# Reshaping a Minibinder for a Bacterial Glycosyltransferase

The target is a glycosyltransferase family 2 protein from *Lactobacillus helveticus*, and the sequence used here may be one domain of it. Enzymes of this family transfer sugars from activated donors to acceptor molecules. The surface covered by the binder combines greasy aromatic patches on helices, a polar loop with a negative charge, and several acidic side chains scattered around the rim.

The structures and binding effects described here were all computed; none was measured in an experiment.

Target sequence: MGKTDSMISIIVPVYNVEKYLDRCVQSILIQSFKRFELILVNDGSTDNSFEICQKYRKKDSRVILISQENKGLSAARNTGLNNAHGDYICFIDSDDFIEKDYLKLLLNNLKSNNVDISICEYFLSNEKGKKYSIVKLNEPKNISILSGKNTFNYFYEDNSVPNVVAWNKLYKASLFKELRYKEGYYFEDEFIARPLFYAAKRVSFLREPLYNYVQRSGSIMNSAWNLKKYEDRQLMYE

Starting binder, 68 residues: MSVEELIREFKRVKDDDFRRAFRILRELQKRGFDVNREMSRLAKRGLSVPGLFRRLLREAERWLRRRR

Predicted starting complex, target first:
């Protein structure tokens, strides 16, 4: 007896995002693709975020709420992975939001190309949700599919952020059978990227911006890069 | 450690141990390799940490050769 319907596990880590969480969750619940579980991992929030999570759990039976003491982004994502039952995984940051067809188009791209990871482009958006820029994939436009290993070569190139981040992607759940984020480590996306992409046999590129990466007040983005900035961010993760 | 040993160790750890990699870069900064200037030059390129470290390694190796 075979199961023909795909299910997506959507993992949303939540920590002190009361200003953004409603928009994030609403954008997920209105998706054109309906067969998903939404795993909200409340990572010890001290603002109204937990109450907002509880509201959506009561409102929609697809919402799963898990609470934990604050252990950081990696621990919250790992909690989501440990509780995920879908055939596919996606991560969405709780201050961001997604376009109506995000899940449908990524899933169609993944399945029609028979790949393990499907990657889309994204918008930069301001705090009010107004889009002001498109961030494009750095793979050449004539390439629609690569091996995971060859995709990882583009992580070293200019404009590689779309490849590295956990979001803007749909993953086969089997990629996370044993693989987890390194907890207590600021650069979790970069750390997991090589083993994750080396395990993927095929990766497809959906050249449509479907994820909204929200830019909070620009002071951090306007700071000059330096060693102290990176060290200070690592110390914040304990 | 000598500058050569520091650069060799950076090459070894840059993809797997970011904490140690940053500590080595701080030491190279003290030894006269201007890491902050190189990071500032690279800031507009949209690099991940692996991409940044690969380029910093290349620049550190060039800097070492010019000093010898």

In the starting model, binder helix 2 laid F18 and F22 over target residues that included F187 and Y230, while R26 paired with the target's E231. Helix 3 placed V35, N36 and M39 around the target's L227 and its neighbors. The binder's 45–48 loop ran along the target's D158–S160 loop, and helix 4 followed with V49, P50, R54 and R55. Each mutant below was compared with the template, meaning the best design so far.

## Helix 3 and the loop before helix 2

In our computational screen, N36D was predicted to leave binding unchanged. Binder residue 36 sits on helix 3. The original asparagine rested against the target's N226, and its side chain hydrogen-bonded to the backbone of the target's L227. Aspartate kept both contacts, probably because it is polar and nearly the same size. The starting design remained the template.

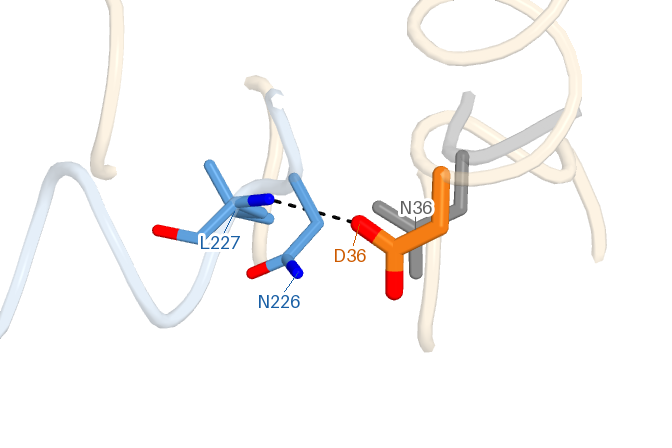
Close-up of N36D near target residues N226 and L227, with the old side chain in gray, the new one in orange and the target's residues in blue. Each close-up shows one of several predicted models, with close polar atoms joined by dashes; the text goes by what most predictions agree on, which may be fewer bonds.

D16T, applied to this binder, was predicted to yield a binder of the target equivalent to the template. D16 lies in the loop leading into helix 2, where it formed a salt bridge with the target's R194. Threonine has no charge, so that pairing vanished, leaving only a loose approach to the target's F191. The salt bridge seems to have mattered little in this setting. The template stayed as it was.

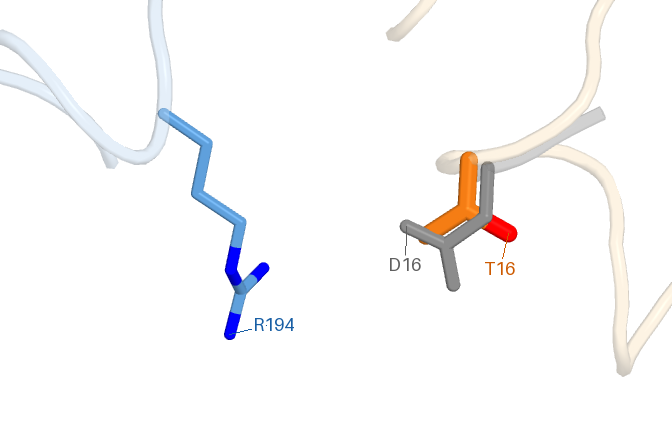
Close-up of D16T beside the target's R194.

## The 45–48 loop and helix 4

With K14L/G46N/R55K in place, the binder appeared, in the model, to outbind the template. Binder residue 14 made no lasting contact before or after. In the loop, G46 had shared backbone hydrogen bonds with the target's N159 and S160. N46 kept these, added one to V161, hydrogen-bonded to N159 and pressed against V161. On helix 4, R55 had bonded to the backbone of the target's Y156 and paired with D158; K55 only lingered near both. The new asparagine contacts may explain the gain, but the three substitutions were never separated. All three were carried into the new template.

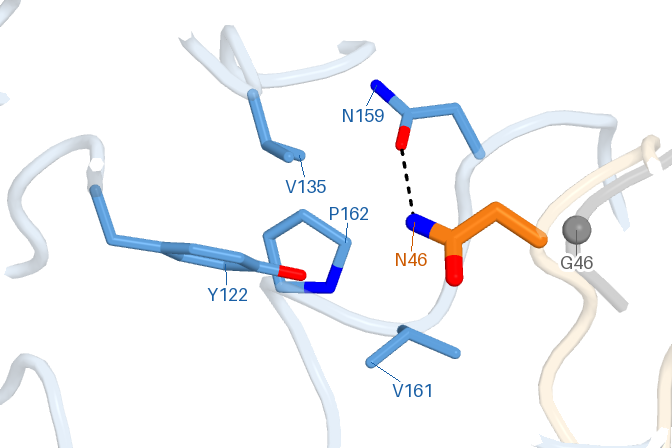
Close-up of G46N with target residues Y122, V135, N159, V161 and P162.

Once K55A was in the sequence, affinity was predicted to be lower. K55, on helix 4, had been only loosely near the target's Y156 and D158, and alanine made no lasting contact at all. Small gains appeared elsewhere, including a hydrogen bond from binder D15 to the target's Y156, while L25 lost its hold on L227. A likely reason is that removing the lysine took a positive charge away from the neighborhood of the acidic D158. The substitution was dropped.

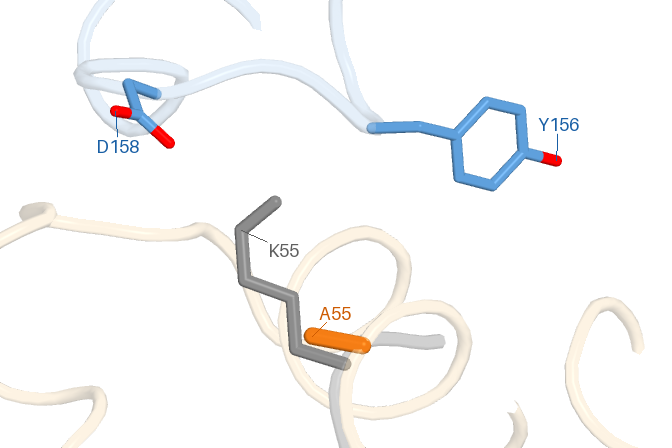
Close-up of K55A near target residues Y156 and D158.

## Helix 2 and helix 4 together

In our computational screen, F22L/R54F was predicted to strengthen binding. On helix 2, F22 had touched the target's F187 and Y230; L22 met Y230 and E231 instead. On helix 4, both the old arginine and the new phenylalanine at position 54 lay against the target's Y156. Nearby, D15 gained contact with the target's F152 and a hydrogen bond to Y156, and the backbone of D16 bonded to K182, while P50 let go of Y156. An aromatic ring is a natural partner for a tyrosine, which may have helped at position 54, though the pair was not split. Both substitutions joined the template.

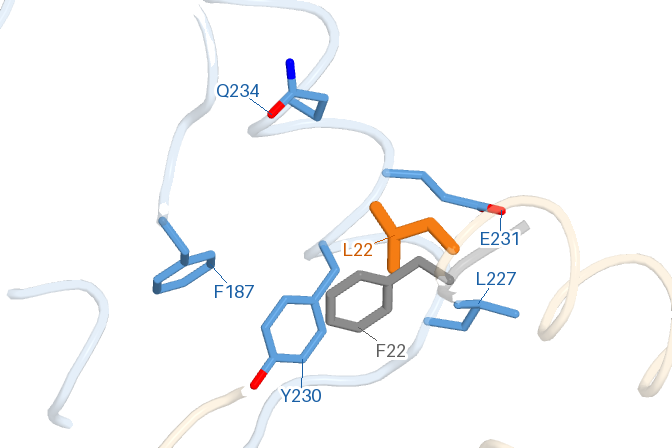
Close-up of F22L with target residues F187, L227, Y230, E231 and Q234.

## Helix 3 and its outer face

D16Q/N36I, applied to this binder, was predicted to yield a looser binder of the target. Q16 kept the backbone hydrogen bond to the target's K182 and also rested on R194. At position 36, isoleucine gave up both the contact with N226 and the hydrogen bond to the backbone of L227, touching the target's L235 instead. The whole binder shifted, and F18 exchanged Y230 and Q234 for Y185, E188 and L227. Isoleucine's side chain cannot hydrogen-bond, which may account for part of the loss, but the two substitutions were not tested apart. Neither was kept.

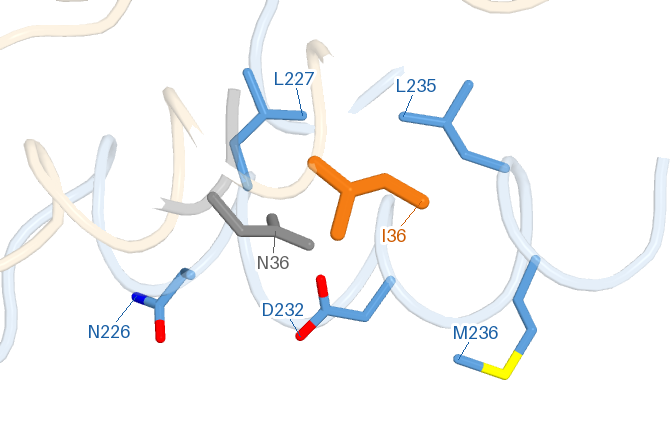
Close-up of N36I with target residues N226, L227, D232, L235 and M236.

With S40E in place, the binder appeared, by prediction, to match the template. Position 40 is on helix 3, and neither serine nor glutamate held any lasting contact with the target. The only recorded change was remote: binder N46 now also rested on the target's N159. With no direct contact to gain or lose, a neutral result is unsurprising. The template was left alone.

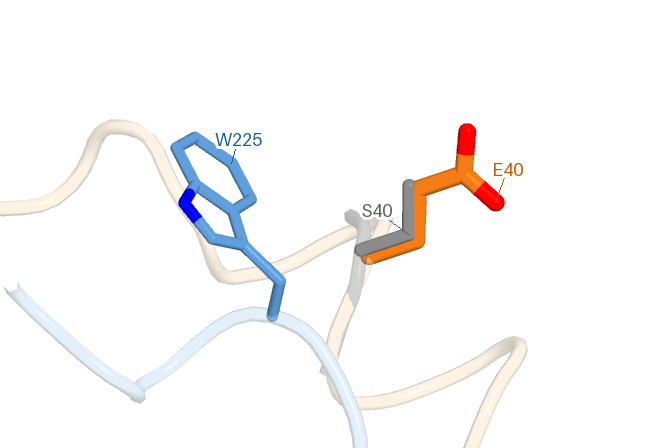
Close-up of S40E with the target's W225.

Once A43S was in the sequence, affinity was predicted to be unchanged. A43, further along helix 3, had only grazed the target's A224, and serine held nothing steadily. The two side chains are both small, and so little contact was at stake that the swap probably made no real difference. The alanine stayed in the template.

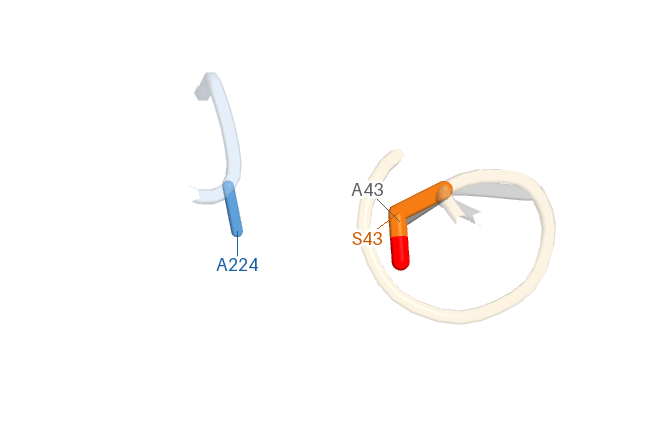
Close-up of A43S beside the target's A224.

## The face of helix 4

In our computational screen, K55W was predicted to weaken binding. In the current template, K55 formed a salt bridge with the target's D158. Tryptophan replaced that with a side-chain hydrogen bond to the backbone of Y156, and the neighboring L47 lost its contact with D158. Tryptophan is uncharged and cannot balance the aspartate, a plausible reason that also fits the earlier K55A result. Lysine was retained.

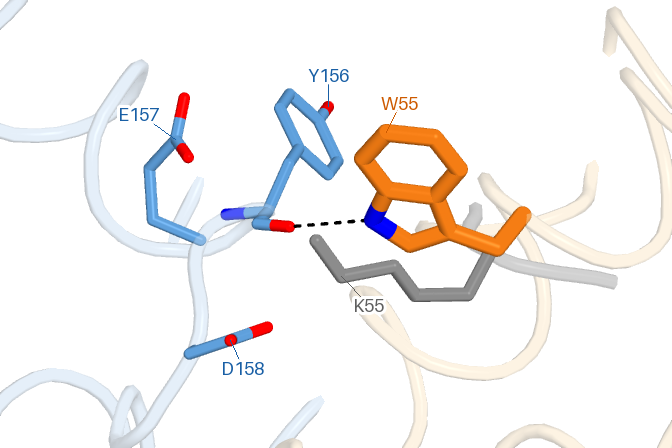
Close-up of K55W with target residues Y156, E157 and D158.

P50G, applied to this binder, was predicted to yield a looser binder of the target. P50 opens helix 4, where it rested on the target's E190 and F191. Glycine, having no side chain, kept only a backbone hydrogen bond to E190. Other contacts went too: D15 left F152, the backbone of D16 released K182, and F18 moved from F191 to E190. The missing bulk beside F191 probably contributed. Proline was retained.

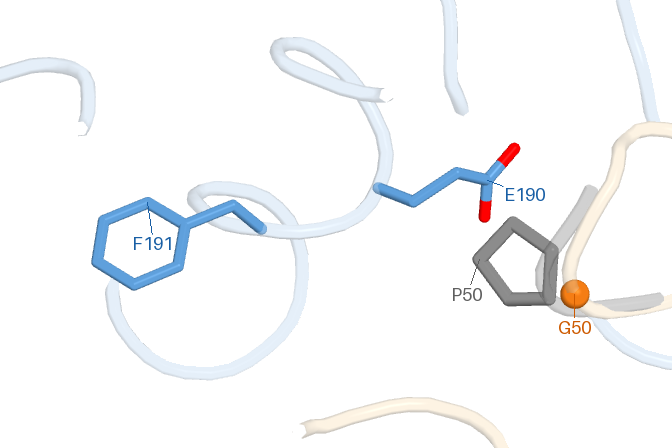
Close-up of P50G with target residues E190 and F191.

## The start of helix 3

With V35F in place, the binder appeared, by prediction, to underperform the template. Both valine and phenylalanine at position 35 pressed on the target's L227, so the direct contact survived. Its neighbors fared less well: L22 lost E231, L25 lost L227, and M39 traded N226 for W225. The larger ring may have crowded these side chains. The template kept its valine.

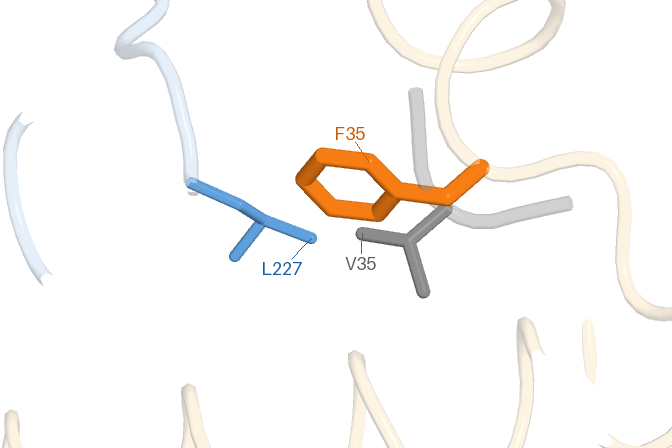
Close-up of V35F beside the target's L227.

## The loop-to-loop contact

Once N46W was in the sequence, affinity was predicted to be much lower. N46 had bonded to the target's N159, shared backbone hydrogen bonds with S160 and V161, and rested on V161. W46 kept only the backbone bond to S160 and lay against N159. Next to it, R45 lost both its contact and its salt bridge with the target's D158. Tryptophan is far larger than asparagine and was probably too bulky for this close loop-to-loop fit. The asparagine stayed.

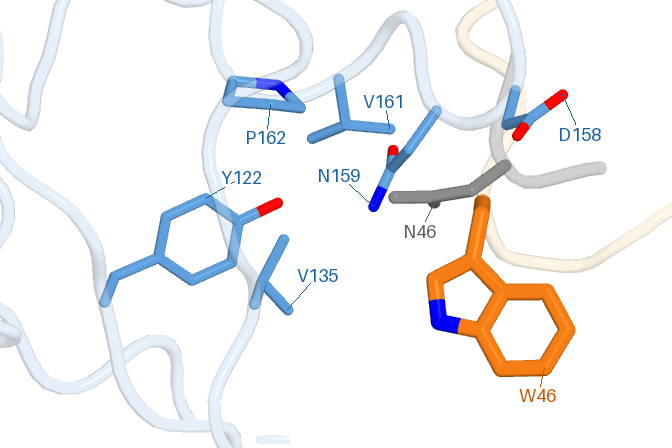
Close-up of N46W with target residues Y122, V135, D158, N159, V161 and P162.

## The aromatic core

In our computational screen, F18Y/F53L was predicted to weaken binding greatly. F18, on helix 2, had covered the target's F187, F191, Y230 and Q234; Y18 reached only F187 and E190. F53, on helix 4, had pressed on F191, and L53 held nothing steadily. V49 lost F191 as well, and the backbone of D16 lost K182. The shared loss of greasy contact with F191 is a reasonable explanation, though the damage cannot be divided between the two substitutions. Both phenylalanines remained.

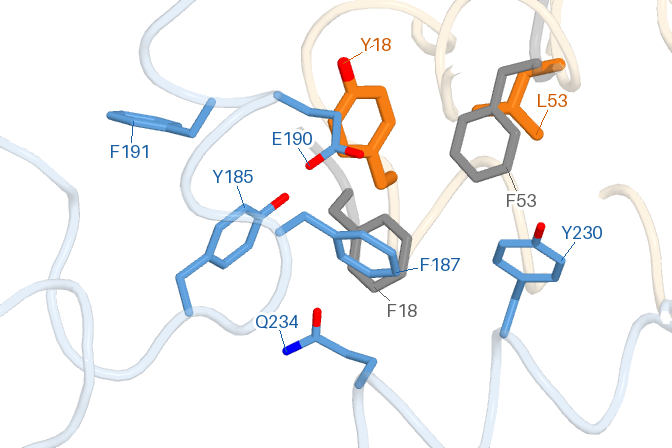
Close-up of F18Y and F53L with target residues Y185, F187, E190, F191, Y230 and Q234.

## Where the loop enters helix 4

D17T/S48L/V49L, applied to this binder, was predicted to yield a far looser binder of the target. In the template, D17 merely approached the target's F191. S48 bonded through its side chain to the backbone of F155, through its own backbone to S160, and made a further hydrogen bond to S160 while resting on S160 and V164. V49 covered F187, E190 and F191, with a backbone bond to E190. The mutant gave no trustworthy model of the complex, so its new contacts cannot be described. Leucine cannot replace serine's side-chain hydrogen bonds, a possible cause, but three substitutions changed at once. None was kept.

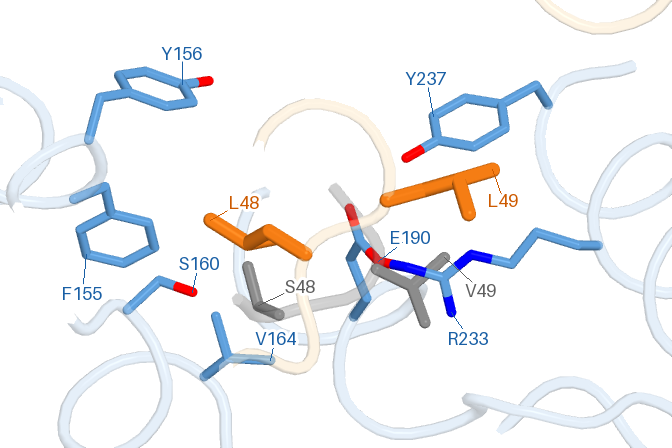
Close-up of S48L and V49L with target residues F155, Y156, S160, V164, E190, R233 and Y237.

With S48D in place, the binder appeared, by prediction, to fall far short of the template. This mutant changed position 48 alone, and again the model could not place the binder reliably. The serine contacts with F155, S160 and V164 were therefore no longer supported. Aspartate, like leucine, is larger than serine, so limited room is one possible explanation. Serine remained in the template.

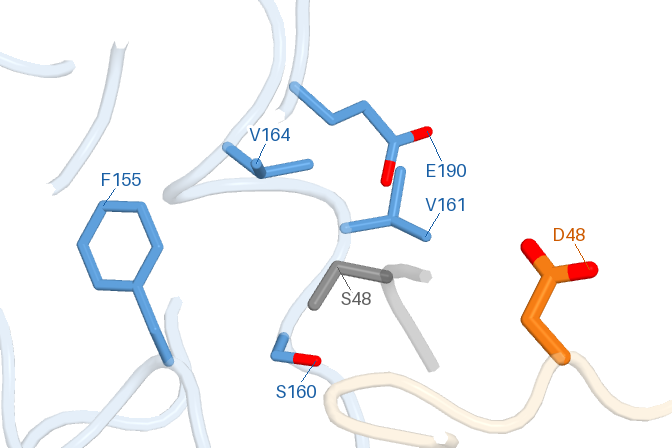
Close-up of S48D, laid onto the earlier design's pose, with target residues F155, S160, V161, V164 and E190.

## Helix 2 beside L227

Once R26F was in the sequence, affinity was predicted to be higher. R26, on helix 2, had rested on the target's L227 and formed a salt bridge with E231. F26 gave up the charge pairing but lay against both residues. Nearby, F18 gained Y185 and E188, and the side chain of R19 bonded to the backbone of E183, while both lost Q234. Greasy contact with L227 may have outweighed the lost salt bridge. The substitution entered the template.

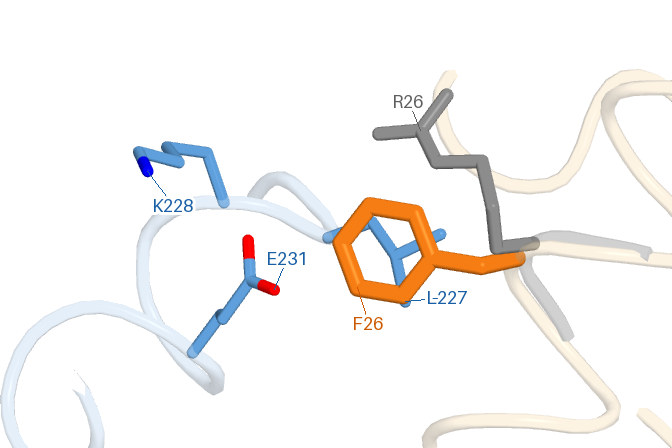
Close-up of R26F with target residues L227, K228 and E231.

## Helix 4 beside Y156 and D158

In our computational screen, F54R/K55A was predicted to weaken binding greatly. R54, like F54, still touched the target's Y156, but A55 lost the salt bridge with D158. D15 also gave up F152 and Y156, and the backbone of D16 released K182. Losing the positive charge beside D158 is a likely part of the cause, as K55A alone had also been predicted to bind less well. How much F54R added is unclear. The template kept F54 and K55.

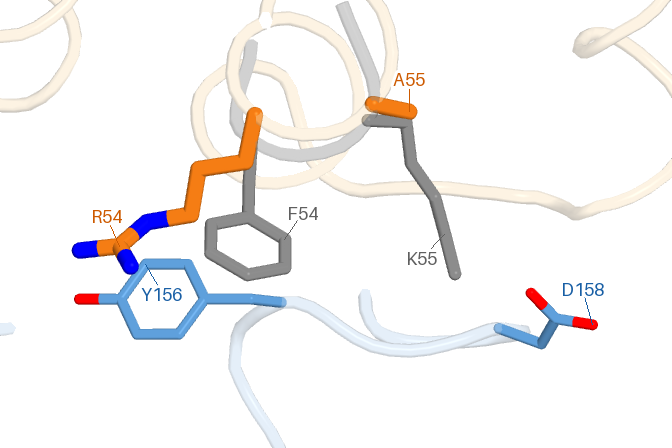
Close-up of F54R and K55A with target residues Y156 and D158.

## The best design

The best design carried K14L/F22L/R26F/G46N/R54F/R55K, and was predicted to bind far better than the starting binder.

Best binder: MSVEELIREFKRVLDDDFRRALRILFELQKRGFDVNREMSRLAKRNLSVPGLFFKLLREAERWLRRRR

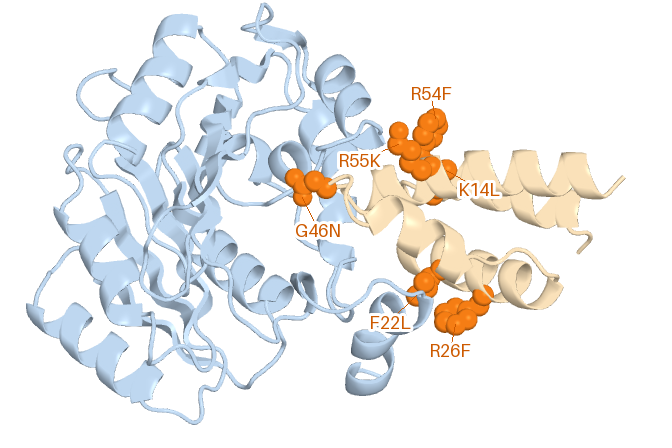
The whole complex, with the target in pale blue, the binder in pale orange and the side chains that differ from the start as orange spheres.

## What this target wants from a binder

The predictions favored a greasy center. Binder F18 and F53 met the target's aromatic patch around F187 and F191, and replacing them together was predicted to be very costly, though neither was tested alone. F26 was favored on its own beside L227. L22 and F54 came in together, so their separate merits remain open. V35 suited its place, and a larger ring there was disfavored.

The loop needed small or modest polar side chains. S48 was the most sensitive position tested singly: aspartate was strongly disfavored, and leucine failed in company with other changes. N46 offered useful contacts, though its benefit was never isolated; tryptophan there was strongly disfavored. At position 50, proline was favored over glycine.

Charge mattered most clearly beside the target's D158. Lysine at position 55 was favored over both alanine and tryptophan, though it was never compared singly with the original arginine. By contrast, the salt bridges once made by D16 and R26 proved dispensable in the predictions, so a charged pair is not automatically worth keeping.

Position 36 accepted asparagine or aspartate, both able to hydrogen-bond to the backbone of L227; isoleucine looked unpromising, but was tried only alongside D16Q. Positions 40 and 43 tolerated the changes tried and offered little leverage. The predictions therefore favor filling the greasy center, keeping a positive charge near D158, and avoiding bulk where the two loops meet.